Student: The target is an XRE family transcriptional regulator from unclassified Caudoviricetes, possibly a single domain of it: MTKKHNIKIELEEMMWKRRIKSVNQLSKMTGLARTTITRILKGEAEQISFETLEKLCDVLQCDVADLIVRRKDEVS

The starting antibody Fv is: VH: EVQLVESGGGLVKPGGSLKLSCAASGFTSKYNWASWVRQSPEKRLEWVATIFSKAGIIYYPDSVKGRFTISRDNAKNTLYLQMSSLRSDDTAIYYCTRYDIKSPDKEYWGQGTILTVSS VL: DIVVTQSPKFMSTSAGDRVSITCKARQDVNGFLNWYQQKPGQSPKLLIYRASTRHTGVPDRFTGSGSGTDFTLTISSVQSEDVADYFCQQEYIDTLTFGAGTKLELK

Tutor: Every structure and outcome here is computed rather than measured.

Student: With each chain numbered sequentially, H: for heavy and L: for light, the first trial combines L:p.Gly31Asp and L:p.Glu91Gln. Does this variant lose affinity?

Tutor: Yes, predicted affinity falls sharply. In the starting design, L:Glu91 forms salt bridges with target Arg19 and Lys21, while L:Gly31 grazes target Trp16. The variant cannot be placed reliably on the target. Removing a negative charge beside basic residues is a plausible cause, though the new aspartate may also contribute.

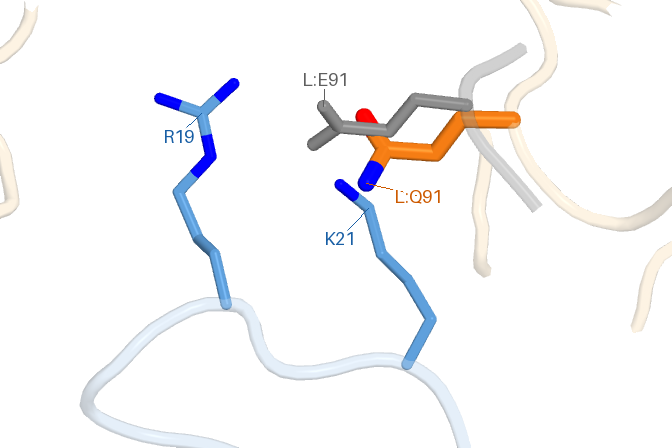
L:p.Glu91Gln is overlaid on the earlier pose, with the old side chain gray, the new one orange, and target Arg19 and Lys21 blue. In every panel, a dashed line is a polar contact in that particular model; the text follows the consensus of the predictions, so the two can differ.

Student: Predict the effect of L:p.Tyr92Lys on complex formation.

Tutor: Complex formation is predicted to be favoured, and this becomes the best design so far. Tyrosine and lysine both only brush target Lys21, and neighbouring L:Glu91 loses its salt bridge to that residue. These contacts do not explain the gain.

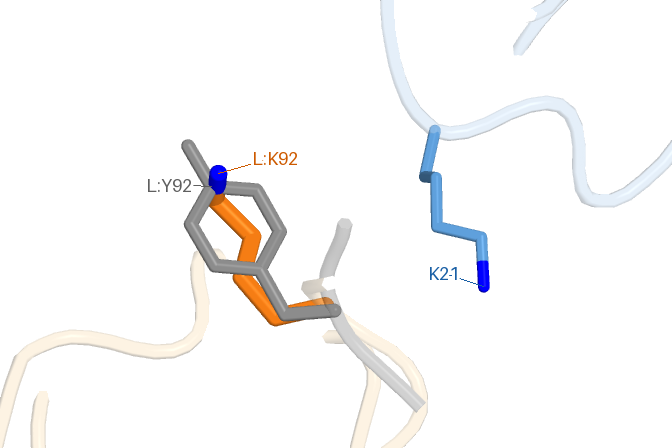
L:p.Tyr92Lys is shown beside target Lys21.

Student: Could H:p.Trp33Asn with H:p.Glu107Tyr give a tighter hold?

Tutor: No, a far looser hold is predicted, with no dependable binding pose. H:Trp33 normally rests against target Gln25 and Met29, and H:Glu107 pairs with target Arg19. Giving up both a broad ring and a complementary charge probably hurts, but their shares cannot be separated.

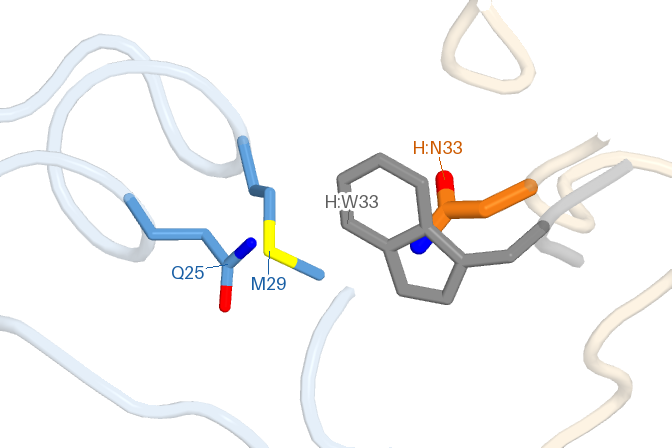
H:p.Trp33Asn is overlaid on the earlier pose near target Gln25 and Met29.

Student: Is H:p.Tyr31Asn with H:p.Pro104Phe better, worse or the same as the best design so far?

Tutor: Far worse for predicted binding. H:Tyr31 hydrogen-bonds to target Asp58 and lies against Asp58, Val59 and Gln61. Asparagine makes hydrogen bonds across this patch but packs only against Gln61. H:Phe104 keeps proline's contacts with target Arg19 and reaches Lys17, while L:Tyr49 loses Arg19. The new contacts apparently cannot repay the lost packing or proline's rigidity.

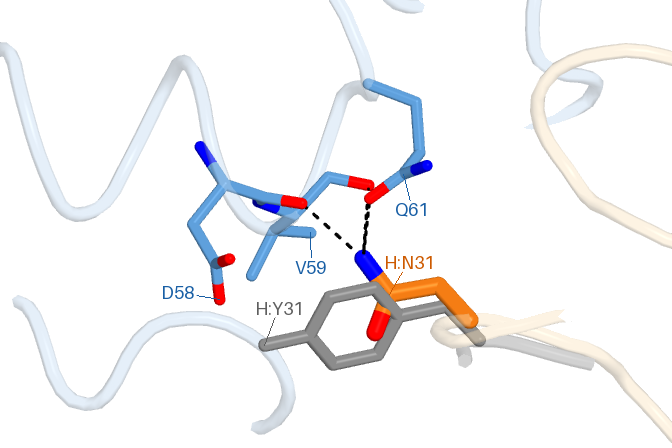
H:p.Tyr31Asn is shown with target Asp58, Val59 and Gln61.

Student: Does the variant with L:p.Phe32Tyr and L:p.Ile93Pro lose affinity?

Tutor: Yes, affinity is predicted to drop. L:Phe32 touches target Trp16, Arg19, Ile20 and Lys21. Tyrosine hydrogen-bonds to the Ile20 backbone but packs only against Trp16 and Lys21. L:Pro93 settles against target Lys21 and Ser22, and L:Glu91 regains its Lys21 salt bridge, while H:Trp33 loses target Met29. The lost aromatic packing may outweigh the additions.

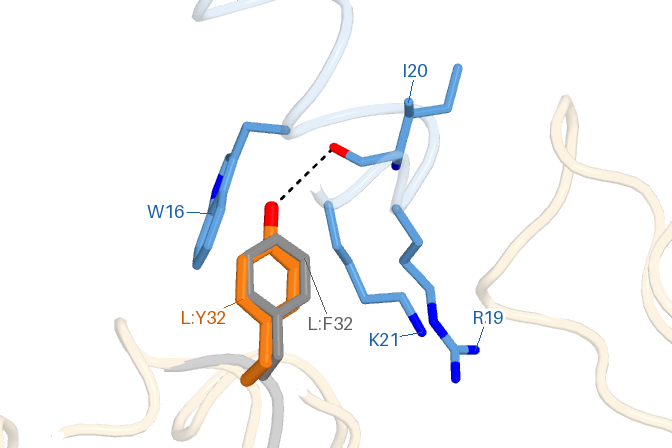
L:p.Phe32Tyr is shown with target Trp16, Arg19, Ile20 and Lys21.

Student: How should H:p.Tyr31Arg affect complex formation?

Tutor: It is predicted to be disfavoured. Arginine forms a salt bridge with target Asp58 and still touches Gln61, which H:Lys30 and H:Ile101 now reach too. It loses target Val59, however, suggesting that a ring suits this patch better than a flexible charged side chain.

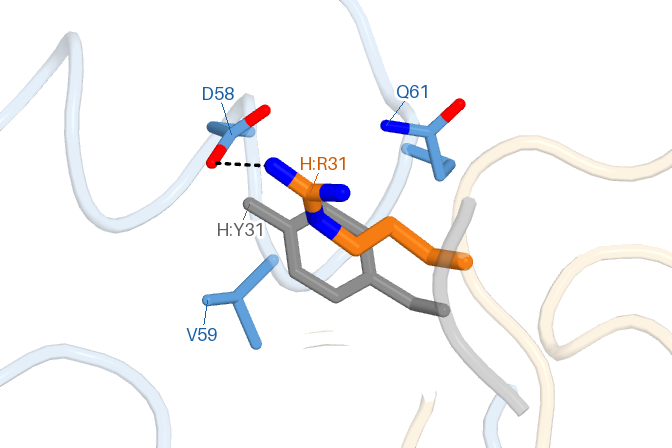
H:p.Tyr31Arg is shown with target Asp58, Val59 and Gln61.

Student: Could L:p.Phe32Met with L:p.Lys92Thr tighten the hold?

Tutor: No, the modelled hold is much looser. Of the ring's contacts, methionine keeps only target Lys21, and L:Thr92 makes no lasting contact. L:Glu91 gains packing against Lys21 but loses a backbone hydrogen bond there, as L:Arg50 does at target Trp16. The flat ring may organise this region, though threonine could share the blame.

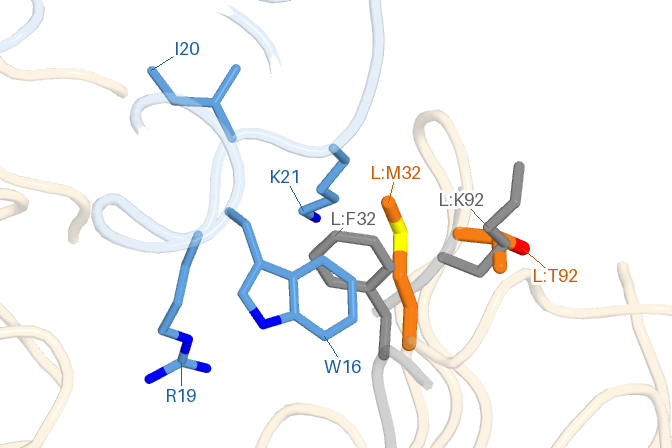
L:p.Phe32Met and L:p.Lys92Thr are shown with target Trp16, Arg19, Ile20 and Lys21.

Student: Is H:p.Ile57Val with L:p.Ile93Thr better, worse or the same for binding?

Tutor: Better, by prediction, and both replacements carry forward. The shorter H:Val57 keeps target Lys28 but lets go of Met29. L:Thr93 makes a backbone hydrogen bond to target Lys21, which isoleucine only skims, and L:Arg50 gains one to the backbone of target Lys17. Those bonds may explain the gain, but neither replacement is tested alone.

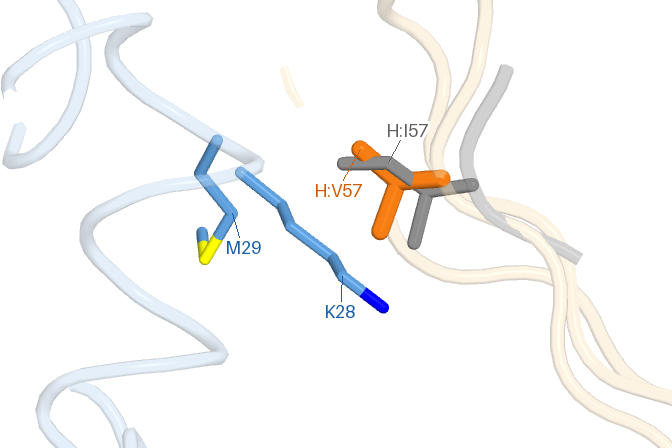
H:p.Ile57Val is shown with target Lys28 and Met29.

Student: Does combining H:p.Tyr31Phe and H:p.Tyr99Phe cost affinity?

Tutor: Yes, the predicted loss is large, and the pose becomes uncertain. Both rings remain, but their hydroxyls go. H:Phe31 cannot make tyrosine's hydrogen bond to target Asp58, a possible cause. H:Tyr99 simply leans on target Arg19, so its hydroxyl's role is unclear.

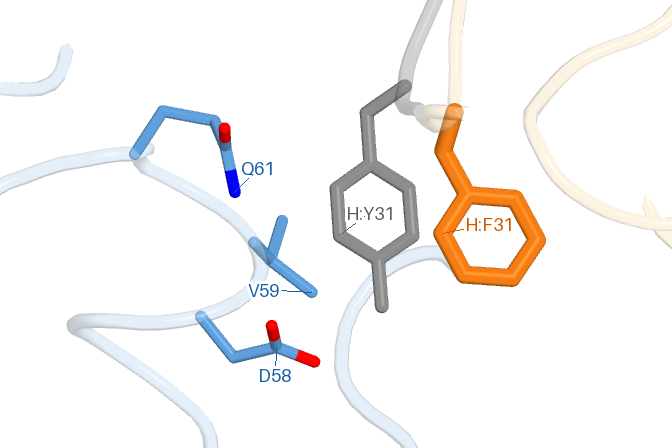
H:p.Tyr31Phe is overlaid on the earlier pose near target Asp58, Val59 and Gln61.

Student: Predict how H:p.Tyr31Asp with L:p.Tyr49Arg affects complex formation.

Tutor: It is predicted to be strongly disfavoured, with no trustworthy pose. Aspartate replaces the ring beside target Asp58, and arginine replaces a framework tyrosine resting on target Arg19. Each could bring like charges together as well as remove packing.

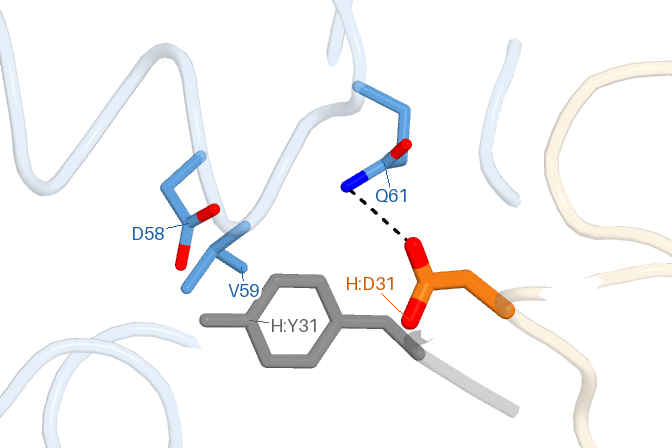
H:p.Tyr31Asp is shown with target Asp58, Val59 and Gln61.

Student: Could H:p.Phe52Tyr with H:p.Tyr99Phe give a firmer grip?

Tutor: No, the expected grip is looser. H:Tyr52 still meets target Met29, and H:Phe99 still meets target Arg19, but H:Ile101 loses target Ile20. Adding a hydroxyl near the nonpolar methionine, or removing one near the arginine, could be responsible.

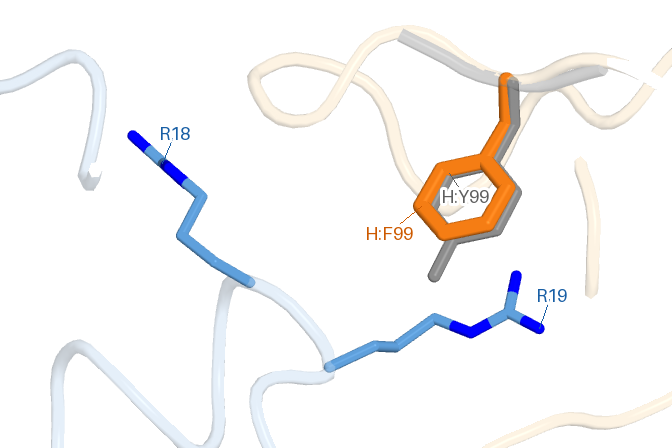
H:p.Tyr99Phe is shown with target Arg18 and Arg19.

Student: Is H:p.Tyr59Ile with H:p.Pro104Lys better, worse or the same as the best design so far?

Tutor: Far worse in the prediction, which finds no convincing arrangement. H:Tyr59 only grazes target Gln25 and Lys28, whereas H:Pro104 sits against target Arg19 and hydrogen-bonds to it through the backbone. Lysine might loosen the binder's loop and repel that arginine, though its effect is not isolated.

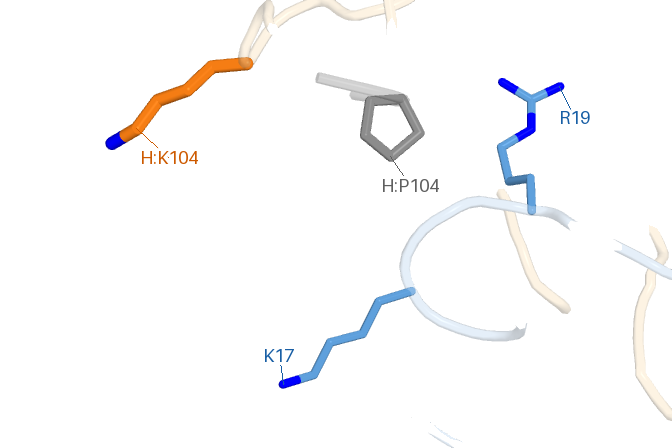
H:p.Pro104Lys is overlaid on the earlier pose near target Lys17 and Arg19.

Student: Does the variant with H:p.Lys30Asn and L:p.Arg50Val lose affinity?

Tutor: Yes, computed affinity drops steeply, and the placement is unreliable. H:Lys30 forms a salt bridge with target Asp58. L:Arg50 lies against target Trp16 and Arg19 and hydrogen-bonds to the Trp16 and Lys17 backbone. Asparagine lacks the charge, and valine lacks the reach and donor groups, so either could matter.

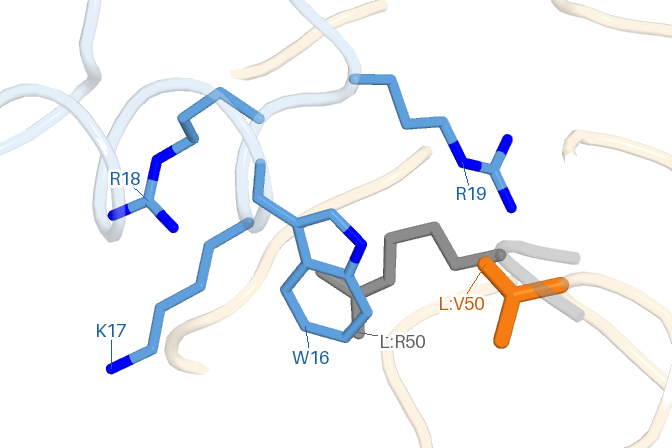
L:p.Arg50Val is shown with target Trp16, Lys17, Arg18 and Arg19.

Student: What should H:p.Tyr99Trp with L:p.Thr93Tyr do to complex formation?

Tutor: It is predicted to be disfavoured. H:Trp99 stays against target Arg19, L:Tyr93 keeps the backbone hydrogen bond to target Lys21, and L:Lys92 gains a bond to that residue's backbone. The larger side chains might fit less comfortably, but the contacts leave the decline unexplained.

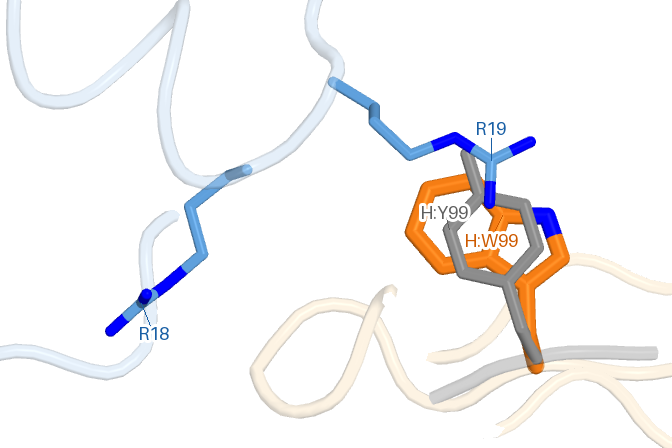
H:p.Tyr99Trp is shown with target Arg18 and Arg19.

Student: Could H:p.Tyr31Phe alone give a tighter hold?

Tutor: No, the predicted hold is looser. Phenylalanine still covers target Asp58, Val59 and Gln61, and H:Val57 picks up target Met29, but the hydrogen bond to Asp58 disappears. This suggests that the hydroxyl itself helps. The decline is milder than when H:p.Tyr99Phe accompanies it, so H:Tyr99's hydroxyl probably contributes too.

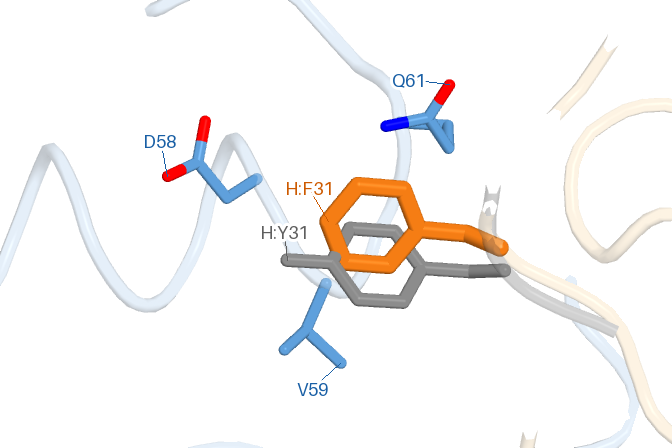
H:p.Tyr31Phe is shown with target Asp58, Val59 and Gln61.

Student: Is H:p.Phe52Leu better, worse or the same for binding?

Tutor: Far worse, as modelled, with no credible pose. H:Phe52 presses against target Met29. Leucine is also hydrophobic, so the ring's size and flat face, which pair well with methionine's sulfur, are probably what counts.

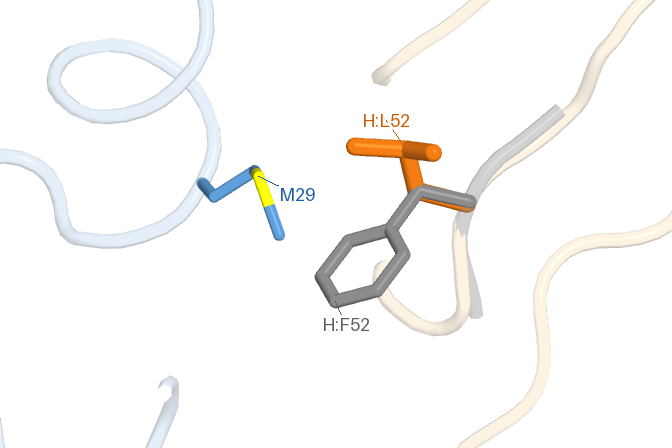
H:p.Phe52Leu is overlaid on the earlier pose near target Met29.

Student: Does combining H:p.Ala34Met and H:p.Ile101Val cost affinity?

Tutor: No, predicted affinity rises, and both replacements are kept. H:Val101 retains isoleucine's contacts with target Arg18 and Gln61 while trading Ile20 for Leu60. Neither H:Ala34 nor H:Met34 steadily touches the target. Valine may fit better, or methionine may support the loop from within, but the trial cannot distinguish these.

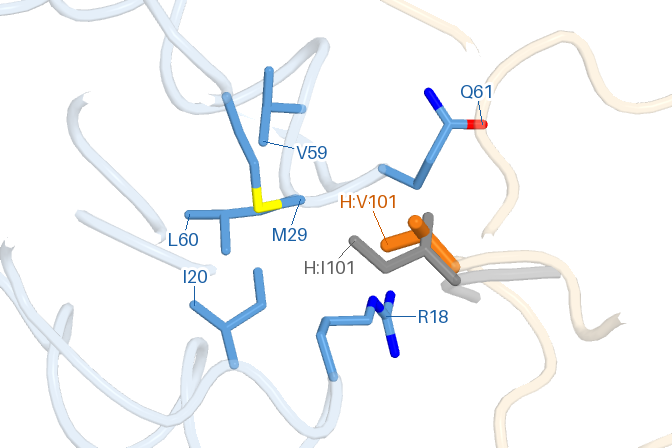
H:p.Ile101Val is shown with target Arg18, Ile20, Met29, Val59, Leu60 and Gln61.

Student: Predict the effect of H:p.Tyr31Glu on complex formation.

Tutor: It is predicted to be disfavoured. In the best design so far, H:Tyr31 covers target Asp58, Val59 and Gln61, now without the hydrogen bond. Glutamate keeps only the Gln61 packing and puts a negative charge near Asp58. H:Lys54 gains a salt bridge to Asp58 and contact with Val59, apparently too little to offset the repulsion and lost ring.

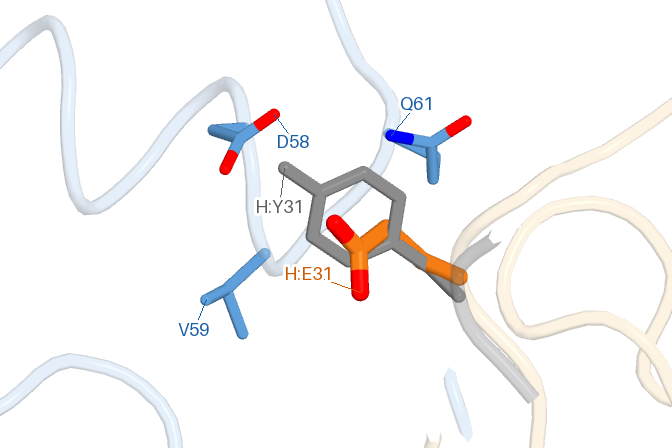
H:p.Tyr31Glu is shown with target Asp58, Val59 and Gln61.

Student: Which design is best overall?

Tutor: The one carrying H:p.Ala34Met, H:p.Ile57Val, H:p.Ile101Val, L:p.Tyr92Lys and L:p.Ile93Thr. It is predicted to bind far better than the starting design, with a confidently modelled interface: VH: EVQLVESGGGLVKPGGSLKLSCAASGFTSKYNWMSWVRQSPEKRLEWVATIFSKAGVIYYPDSVKGRFTISRDNAKNTLYLQMSSLRSDDTAIYYCTRYDVKSPDKEYWGQGTILTVSS VL: DIVVTQSPKFMSTSAGDRVSITCKARQDVNGFLNWYQQKPGQSPKLLIYRASTRHTGVPDRFTGSGSGTDFTLTISSVQSEDVADYFCQQEKTDTLTFGAGTKLELK

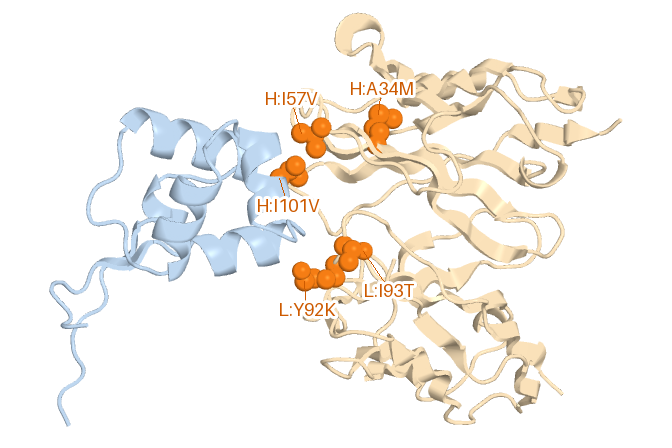
The final complex shows the target in pale blue and the binder in pale orange, with side chains that differ from the start as orange spheres.

Student: What does this target want from a binder?

Tutor: Around target Arg19, the predictions favour negative charges from H:Glu107 and L:Glu91, with packing from H:Tyr99, H:Pro104, L:Phe32 and L:Tyr49. Nearby, L:Arg50 reaches the backbone of target Trp16 and Lys17. At target Met29 they favour aromatic rings, H:Trp33 and H:Phe52, with the clearest evidence for the latter. Against target Asp58, Val59 and Gln61, they prefer H:Tyr31 to phenylalanine, arginine or glutamate.

The predicted gains come from leaving that core intact and adjusting its surroundings: L:Lys92 alone, H:Val57 with L:Thr93, and H:Met34 with H:Val101. The predictions argue against removing core rings or their hydroxyls, neutralising Arg19's partners, or placing like charges beside target Arg19 or Asp58, although much of that evidence comes from paired replacements.